A tryptophan sits exposed on a helix of this target, and that is the first thing I'd look at. Large aromatic side chains on a protein surface offer a binder something broad and greasy to cover. This one has acidic and basic neighbours, so whatever covers it must also get along with charge. Two loop patches flank the helix, one rich in proline and tyrosine, the other containing arginine and glycine.

The target is a RimJ/RimL family protein N-acetyltransferase from Bacteroidota, and the binder is a 63-residue minibinder with two main helices. Both the structures and the binding outcomes here are computed, not measured, so read every effect as a prediction.

Target sequence: MLPTERLLLRPFQLTDTLFIQELLNTPGWLRYIGDRGVYTEQDAHWYLKDRIIPNYEKFGFGFYCCELRSSGTPIGMCGVVQRPYLNDPDIGFAFLPAFTGQGYALESARAMLAHATEVWKIPTVLAFTTLDNERSIQLLQKIGLQIVGPFSTPDNDEKLLLMSNQAGAGHSPTPQPQGT

Starting binder: MESKAERMRRAIQEKIEIMVERFEEMAESGDASEAEIERHLPYELRQFRADFKFLEKLLKEEQ

A model of the two together, with the target as the first chain:
């Protein structure tokens, strides 16, 4: 559990199926992250069971559900994941359209990066995104990541932009967030 | 010590094992597993095709 000013970042549970189904089928998710085969609530169950929840035990970290503290309403996800084709974990985030442009992504990503480096002791945190995702690139720069160069994944034939908090010995330090 | 290609190979094997377990659970519960498989097959084929292409790239880079 990781509280921020307005959010609580909690582990996903198998009961989060409807939220996962909704989030993974938003236009932003499909455009910038890609289709994950989650079309029904049963698909969302398997996605939670096989793709999200196992990471907590396997790595000690993963993707977390971002809830509004005021209502308990799930509005997005944020976390770090270890991929087989990278040497360090990468940070990611996605929010429902109604909750974009309000600073929630920045708030969650700043808190998550601080937690990853300070509590989990992960020295290098990466990110990657499409080159045209200017909003995400700017957000990642605001929390202290720097552009490294081109990158590709199994899931995306298109060239991506790789970013890191350790490029050039951390010459762009992360602003100090007020989190708990 | 484990290379990226070795990690990728293991991740692919793990994905296959998870798919088998998912199918077994559907069959045991009495759900219509054939229709579910046909609905997901195009996605699964794209994923494995992409994974194997990427593994080939990693193996060549380690030469």
């Amino acid at each position: 559990m990781l509280p921020t000013e307005r959010l609580l970042l909690r582990p996903f549970q198998l009961t989060d199926t409807l939220f996962i189904q909704e989030l993974l089928n938003t236009p932003g998710w499909l455009r910038y992250i890609g289709d994950r085969g989650v079309y029904t609530e049963q698909d969302a169950h398997w996605y939670l069971k096989d793709r999200i929840i196992p990471n907590y035990e396997k790595f000690g970290f993963g993707f977390y559900c971002c809830e509004l503290r005021s209502s308990g309403t799930p509005i997005g996800m944020c976390g770090v994941v270890q991929r087989p084709y990278l040497n360090d974990p990468d940070i990611g985030f996605a929010f429902l359209p109604a909750f974009t442009g309000q600073g929630y992504a920045l708030e969650s990503a700043r808190a998550m990066l601080a937690h990853a480096t300070e509590v989990w002791k992960i020295p290098t945190v990466l990110a990657f995104t499409t080159l045209d995702n200017e909003r995400s690139i700017q957000l990642l720069q605001k929390i202290g990541l720097q552009i490294v160069g081109p990158f590709s994944t199994p899931d995306n034939d298109e060239k991506l932009l790789l970013m890191s908090n350790q490029a050039g010995a951390g010459h762009s330090p992360t602003p100090q967030p007020q989190g708990t | 010590m484990e290379s990226k290609a070795e990690r990728m190979r293991r991740a692919i094997q793990e994905k296959i094992e998870i798919m088998v377990e998912r199918f077994e659970e559907m069959a045991e519960s009495g759900d219509a597993s054939e229709a579910e498989i046909e609905r997901h097959l195009p996605y699964e084929l794209r994923q494995f095709r992409a994974d194997f292409k990427f593994l080939e790239k990693l193996l060549k880079e380690e030469q």

The tryptophan is target Trp46. Binder helix 1 runs over it and on to the target's Pro84–Asn87 loop, while helix 2 reaches target Arg36, Asp43 and the Ser152–Asp155 loop. Each design below is compared with the incumbent, the best design up to that point.

**Arg22 to Ile**

This change is on binder helix 1, where Arg22 lies against target Trp46. Isoleucine keeps some greasy bulk but drops the positive charge.

Variant Arg22 to Ile is predicted to behave as a badly compromised binder, so the starting design remains the incumbent. The model gives no reliable placement for the new side chain, so there are no contacts to read. One plausible reason is the lost charge, since arginine suits both an aromatic ring and the acidic Asp50 nearby.

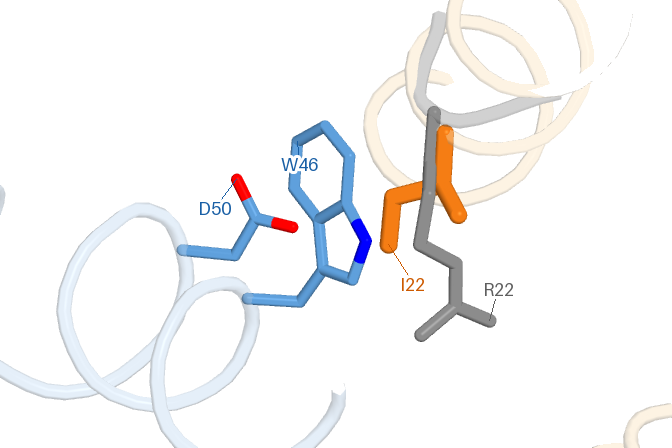
Arg22 to Ile laid onto the earlier design's pose, with the old side chain in gray, the new one in orange and target Trp46 and Asp50 in blue. Throughout, dashed lines are the polar contacts of just the one model drawn; the text follows the consensus of the predictions, so the two can differ.

**Glu14 to Lys**

Also on helix 1, binder Glu14 forms a salt bridge with target Lys58. The change swaps a negative side chain for a positive one.

Following Glu14 to Lys, predicted binding to the target is greatly reduced, and the incumbent stands. Again the interface can't be modelled with confidence. The likely problem is charge: a lysine here would face another lysine where there used to be an attractive pair.

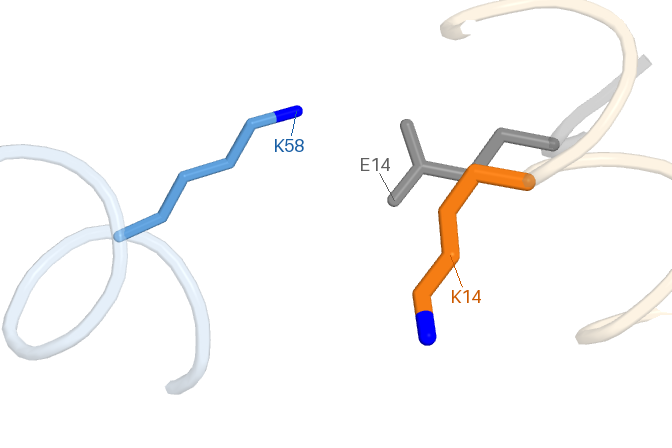
Glu14 to Lys on the binder, shown with target Lys58.

**Lys15 to Asp**

Next door, binder Lys15 makes no steady contact with the target. The change reverses its charge, in a neighbourhood that includes target Arg51.

Owing to Lys15 to Asp, the modelled complex strengthens, and this design becomes the incumbent. Asp15 forms a salt bridge with target Arg51, and the side chain of binder Arg22 gains a hydrogen bond to the backbone of Trp46. This was a single change, so the gain belongs to it, probably through the new pairing of opposite charges.

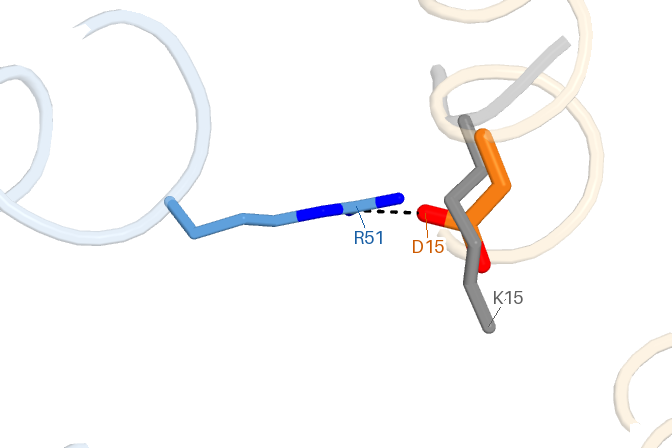
Lys15 to Asp on the binder, shown with target Arg51.

**Ile18 to Thr, Ala32 to Tyr, Pro42 to Ile**

Three changes arrive together. Binder Ile18, on helix 1, packs against target Asp50. Ala32, in the loop between the helices, and Pro42, on helix 2, have no steady target contact.

Once all three are introduced, the predicted interaction between this binder and the target strengthens, and the trio is carried forward. Thr18 still packs on Asp50, Tyr32 packs on target Gln42 and hydrogen-bonds to Trp46, and Ile42 still touches nothing steadily. Elsewhere, binder Glu44 picks up a salt bridge with Arg51, while Arg22 loses its hydrogen bond to the Trp46 backbone. Binder Glu36 is no longer close to like-charged Asp43, though Arg10 now sits near like-charged Lys58. Tyr32 adds the most visible new contacts, perhaps because it is both aromatic and polar, but the three changes can't be separated.

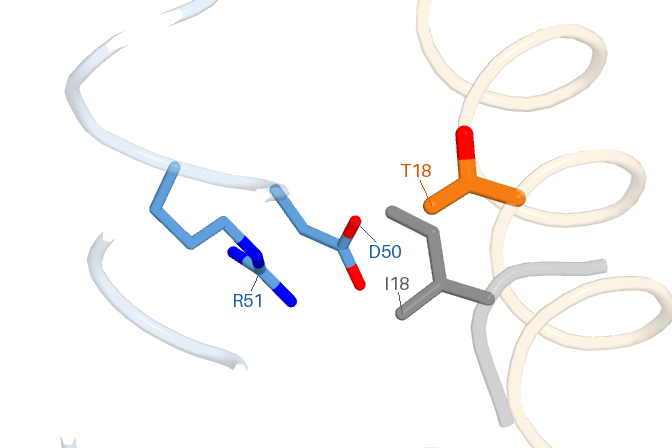
Ile18 to Thr on the binder, shown with target Asp50 and Arg51.

**Lys4 to Ala**

Near the start of helix 1, binder Lys4 packs against target Tyr85. Alanine removes the charge and most of the length.

Variant Lys4 to Ala is expected to behave as a binder equivalent to the incumbent, which stays in place. Ala4 gives up Tyr85 and rests against target Thr174 instead. The likely reading is that this lysine's charge and reach contribute little.

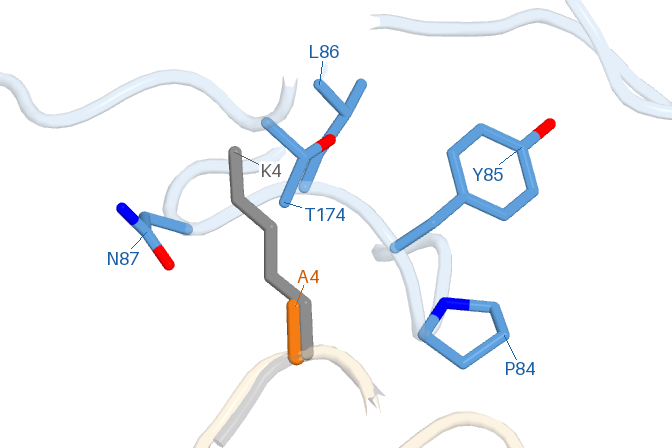
Lys4 to Ala on the binder, shown with target Pro84, Tyr85, Leu86, Asn87 and Thr174.

**Tyr43 to Phe, Ala50 to Lys**

Both changes are on helix 2. The side chain of binder Tyr43 hydrogen-bonds to the backbone of target Arg36, and its ring packs on Arg36 and Gly37. Ala50 only grazes target Pro154.

Following this pair, predicted binding to the target is enhanced, and both changes are kept. Phe43 holds the packing on Arg36 and Gly37 without the hydrogen bond, and Lys50 packs more fully on Pro154. The longer lysine may be what helps, though this design alone can't say which change matters.

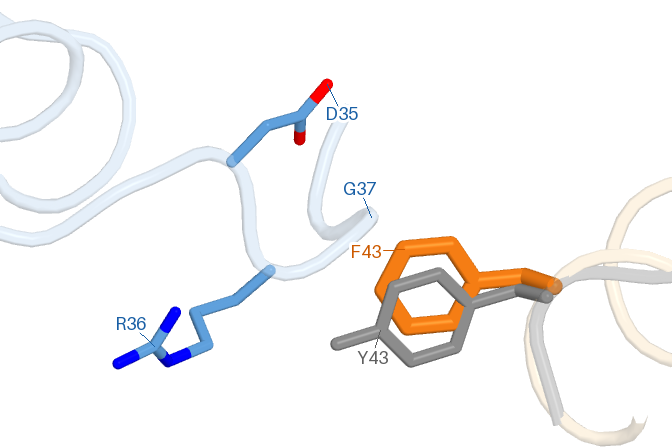
Tyr43 to Phe on the binder, shown with target Asp35, Arg36 and Gly37.

**His40 to Met, Gln47 to Arg**

Helix 2 again. Binder His40 packs on and hydrogen-bonds to target Asp43, and Gln47 hydrogen-bonds to target Asp155.

Owing to this pair, the modelled complex strengthens, and the design becomes the new incumbent. The contacts don't explain it. Met40 makes only light contact with Asp43 and Trp46, and Arg47 ends up near target Arg51, a like charge. Both hydrogen bonds are gone, so take the gain as a result without a clear cause, shared between two changes.

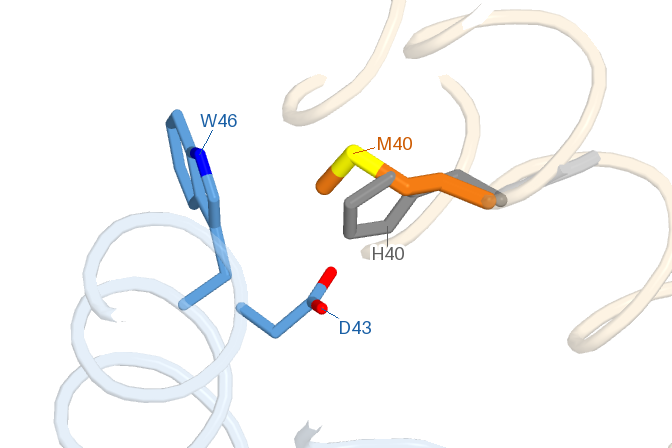
His40 to Met on the binder, shown with target Asp43 and Trp46.

**Lys50 to Ala**

This puts alanine back at position 50 in the current incumbent, where binder Lys50 lightly touches target Pro154 and Asp155.

Once Lys50 to Ala is introduced, the predicted interaction weakens, and the incumbent keeps lysine. Ala50 retains a faint touch on Pro154 and loses Asp155. A positive side chain near an acidic residue is a reasonable explanation, even with contacts this light.

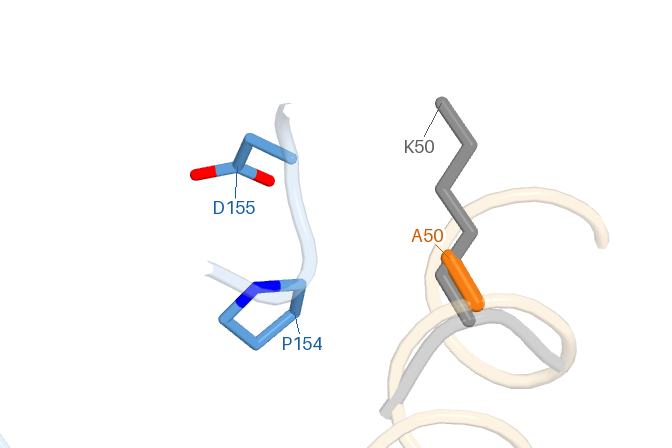
Lys50 to Ala on the binder, shown with target Pro154 and Asp155.

**Tyr32 to Leu, Arg39 to Phe, Lys50 to Gln**

Binder Tyr32 packs on target Gln42 and hydrogen-bonds to Trp46. Arg39, on helix 2, packs on target Tyr39 and forms a salt bridge with Asp43. Lys50 has the light contacts just described.

This triple variant is predicted to behave as a severely compromised binder, and the incumbent is unchanged. None of the three new side chains can be placed with confidence. Together they remove two positive charges and a polar aromatic group, which probably hurts beside Asp43 and Trp46, but the blame can't be divided.

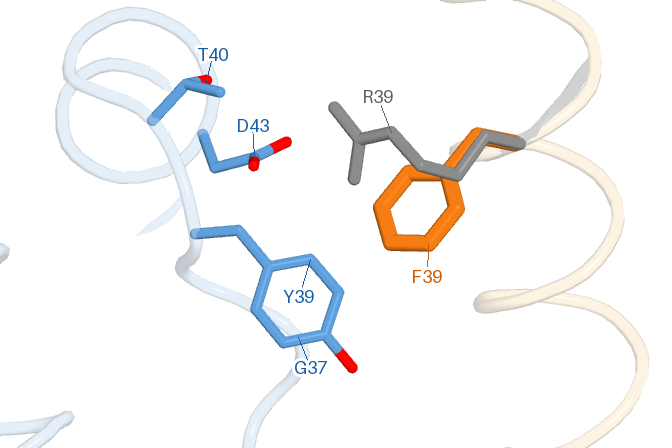
Arg39 to Phe laid onto the earlier design's pose, shown with target Gly37, Tyr39, Thr40 and Asp43.

**Asp15 to Glu, Arg22 to Glu**

Binder Asp15 holds its salt bridge with target Arg51. Arg22 now packs on both Trp46 and Asp50 and has a salt bridge with Asp50, despite sitting close to like-charged Arg51.

Following these two changes, predicted binding is sharply reduced, and neither is adopted. No dependable interface emerges from the model. Glu22 would set a negative charge beside Asp50, a likely source of repulsion, although Asp15 to Glu may contribute too.

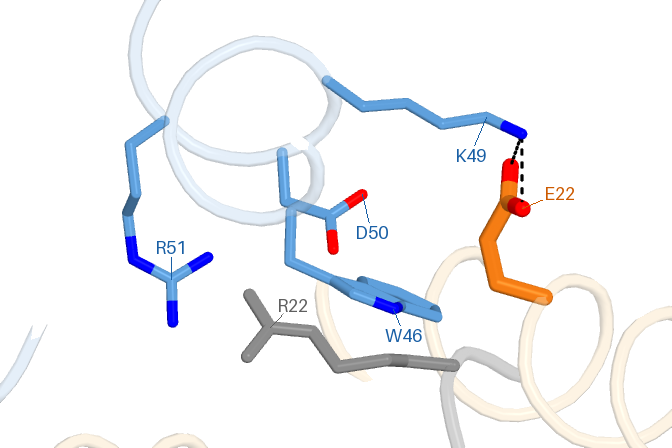
Arg22 to Glu on the binder, shown with target Trp46, Lys49, Asp50 and Arg51.

**Glu44 to Trp**

Binder Glu44, on helix 2, forms a salt bridge with target Arg51. Tryptophan trades that charge for a large aromatic surface.

Owing to Glu44 to Trp, the modelled complex weakens dramatically, and Glu44 stays. Trp44 makes only slight contact with Arg51. Binder Glu25 also stops packing on Trp46, and Arg22 moves near like-charged Lys49 rather than Arg51, while Met8 gains packing on Pro154. The lost salt bridge is the simplest explanation.

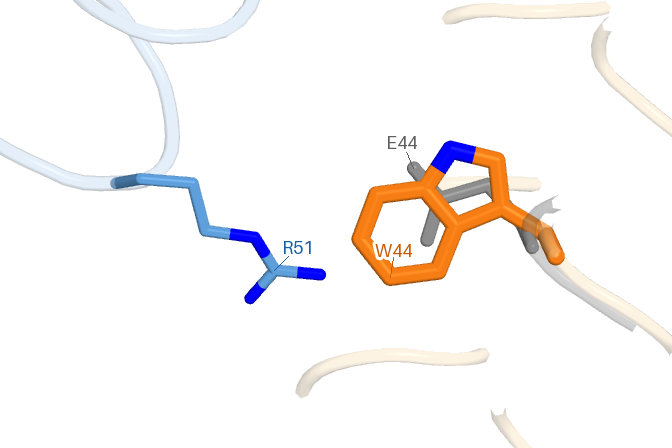
Glu44 to Trp on the binder, shown with target Arg51.

**Arg7 to Ser, Met8 to Val**

These neighbours on helix 1 meet the proline-tyrosine loop. The side chain of binder Arg7 hydrogen-bonds to the backbone of target Pro84 and Leu86 and to Asn87, and also packs on Pro84. Met8 packs on Pro84 and Tyr85.

Once both are introduced, the predicted interaction weakens by a wide margin, and the incumbent holds. Ser7 keeps only the Pro84 packing, while Val8 covers the same two residues as before. That points to the lost arginine hydrogen bonds, though the two changes weren't tested apart.

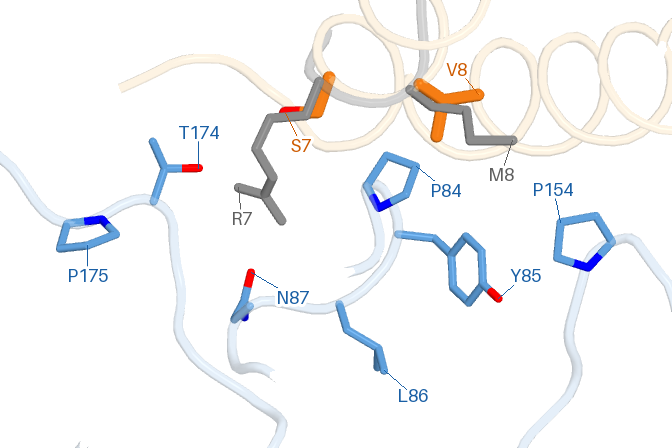
Arg7 to Ser and Met8 to Val on the binder, shown with target Pro84, Tyr85, Leu86, Asn87, Pro154, Thr174 and Pro175.

**Lys4 to His, Ala11 to Met, Lys50 to Asn**

Binder Lys4 packs on target Tyr85, Ala11 packs on Pro84, and Lys50 lightly touches Pro154 and Asp155.

This variant is predicted to behave as a compromised binder, and the incumbent survives. Oddly, contacts increase: His4 reaches Tyr85, Leu86 and Pro173 and hydrogen-bonds to Asn87, Met11 still packs on Pro84, and Met8 adds Pro154. Asn50 loses Asp155, and the missing positive charge may be part of the cost, as with alanine there.

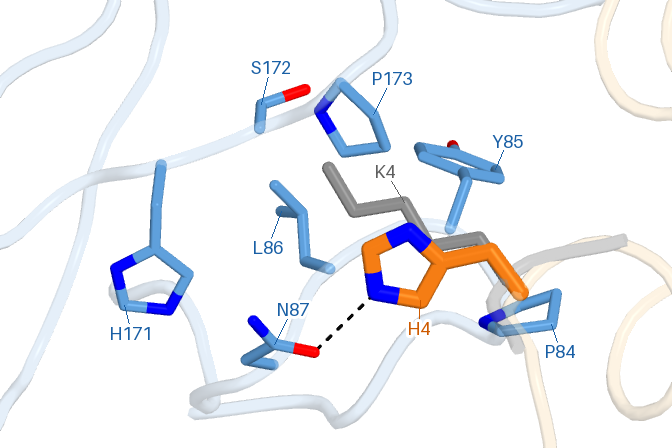
Lys4 to His on the binder, shown with target Pro84, Tyr85, Leu86, Asn87, His171, Ser172 and Pro173.

**Phe43 to Trp**

Binder Phe43 packs on target Arg36 and Gly37. Tryptophan is larger and brings back a polar group.

Following Phe43 to Trp, predicted binding is essentially unaltered, so phenylalanine is retained. Trp43 packs on Asp35, Arg36 and Gly37, and its side chain hydrogen-bonds to the Arg36 backbone. The shared aromatic packing probably does most of the work, with the extra contacts adding little.

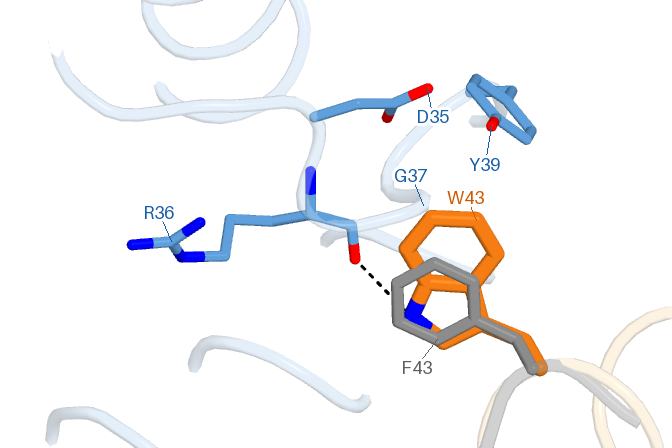
Phe43 to Trp on the binder, shown with target Asp35, Arg36, Gly37 and Tyr39.

**Lys4 to Tyr, Phe54 to Thr**

Binder Lys4 packs on target Tyr85. Phe54, on helix 2, packs on Tyr85, Ser152, Thr153 and Pro154.

Owing to this pair, the modelled complex weakens severely, and the incumbent remains. The binder shifts its pose. Tyr4 spreads over Tyr85, Leu86, Asn87 and Pro175, but Thr54 keeps only Pro154. Arg7 loses its hydrogen bond to Asn87 and Lys57 loses the one to Ser152, while Lys50, Lys57 and Leu58 pick up some packing. Losing a large aromatic side chain at 54 is the likelier cause, but it isn't isolated.

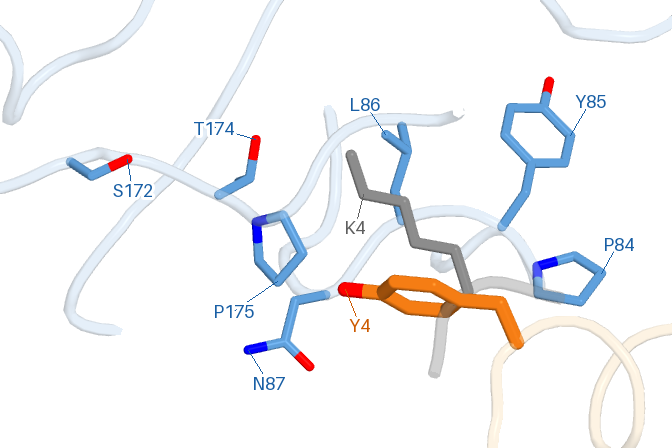
Lys4 to Tyr on the binder, shown with target Pro84, Tyr85, Leu86, Asn87, Ser172, Thr174 and Pro175.

**Asp15 to Glu, Leu58 to His**

Binder Asp15 has its salt bridge with target Arg51, and Leu58, on helix 2, brushes Tyr85.

Once both are introduced, the predicted interaction is far weaker, and the incumbent stays. Glu15 barely reaches Arg51, and His58 has no steady contact. Arg7 stops packing on Pro84, and Lys57 loses its hydrogen bond to Ser152. Glutamate has the same charge as aspartate, so its extra length may be what fits poorly, but the histidine could equally matter.

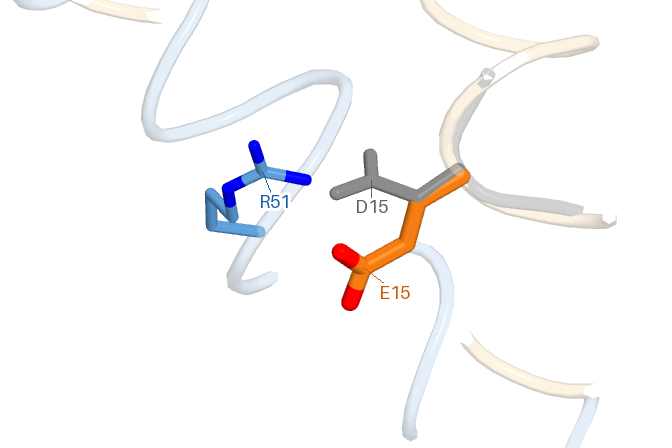
Asp15 to Glu on the binder, shown with target Arg51.

**Where it ends up**

The overall best is the design with His40 to Met and Gln47 to Arg on top of the earlier accepted changes. It is predicted to be far better than the start.

Final binder: MESKAERMRRAIQEDIETMVERFEEMAESGDYSEAEIERMLIFELRRFRKDFKFLEKLLKEEQ

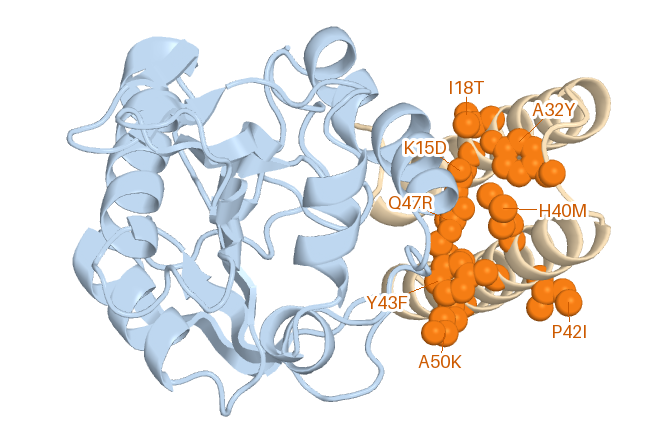
The whole final complex, with the target in pale blue, the binder in pale orange and the side chains that differ from the start as orange spheres.

**What this target wants from a binder**

The predictions favor matching charge along the target helix. Binder position 14 wants a negative side chain for Lys58, and position 44 wants one for Arg51. Position 15 favors aspartate, also for Arg51; glutamate appeared only in poor pairs, so its own cost is uncertain. Position 22 favors arginine, beside Trp46 and Asp50. Avoid losing or reversing these charges.

At the loops, position 43 wants an aromatic, with phenylalanine and tryptophan predicted about equal. Position 50 favors lysine over alanine. Arg7 and Phe54 look important for the Pro84–Asn87 and Ser152–Asp155 loops, as do Tyr32 and Arg39 near Trp46 and Asp43, but all four were replaced only in combinations. Position 4 tolerates alanine, so it seems a poor place to seek gains.

Finally, don't just count contacts. Some designs gained them and were still predicted to bind worse, while the last accepted pair lost hydrogen bonds and was predicted to bind better.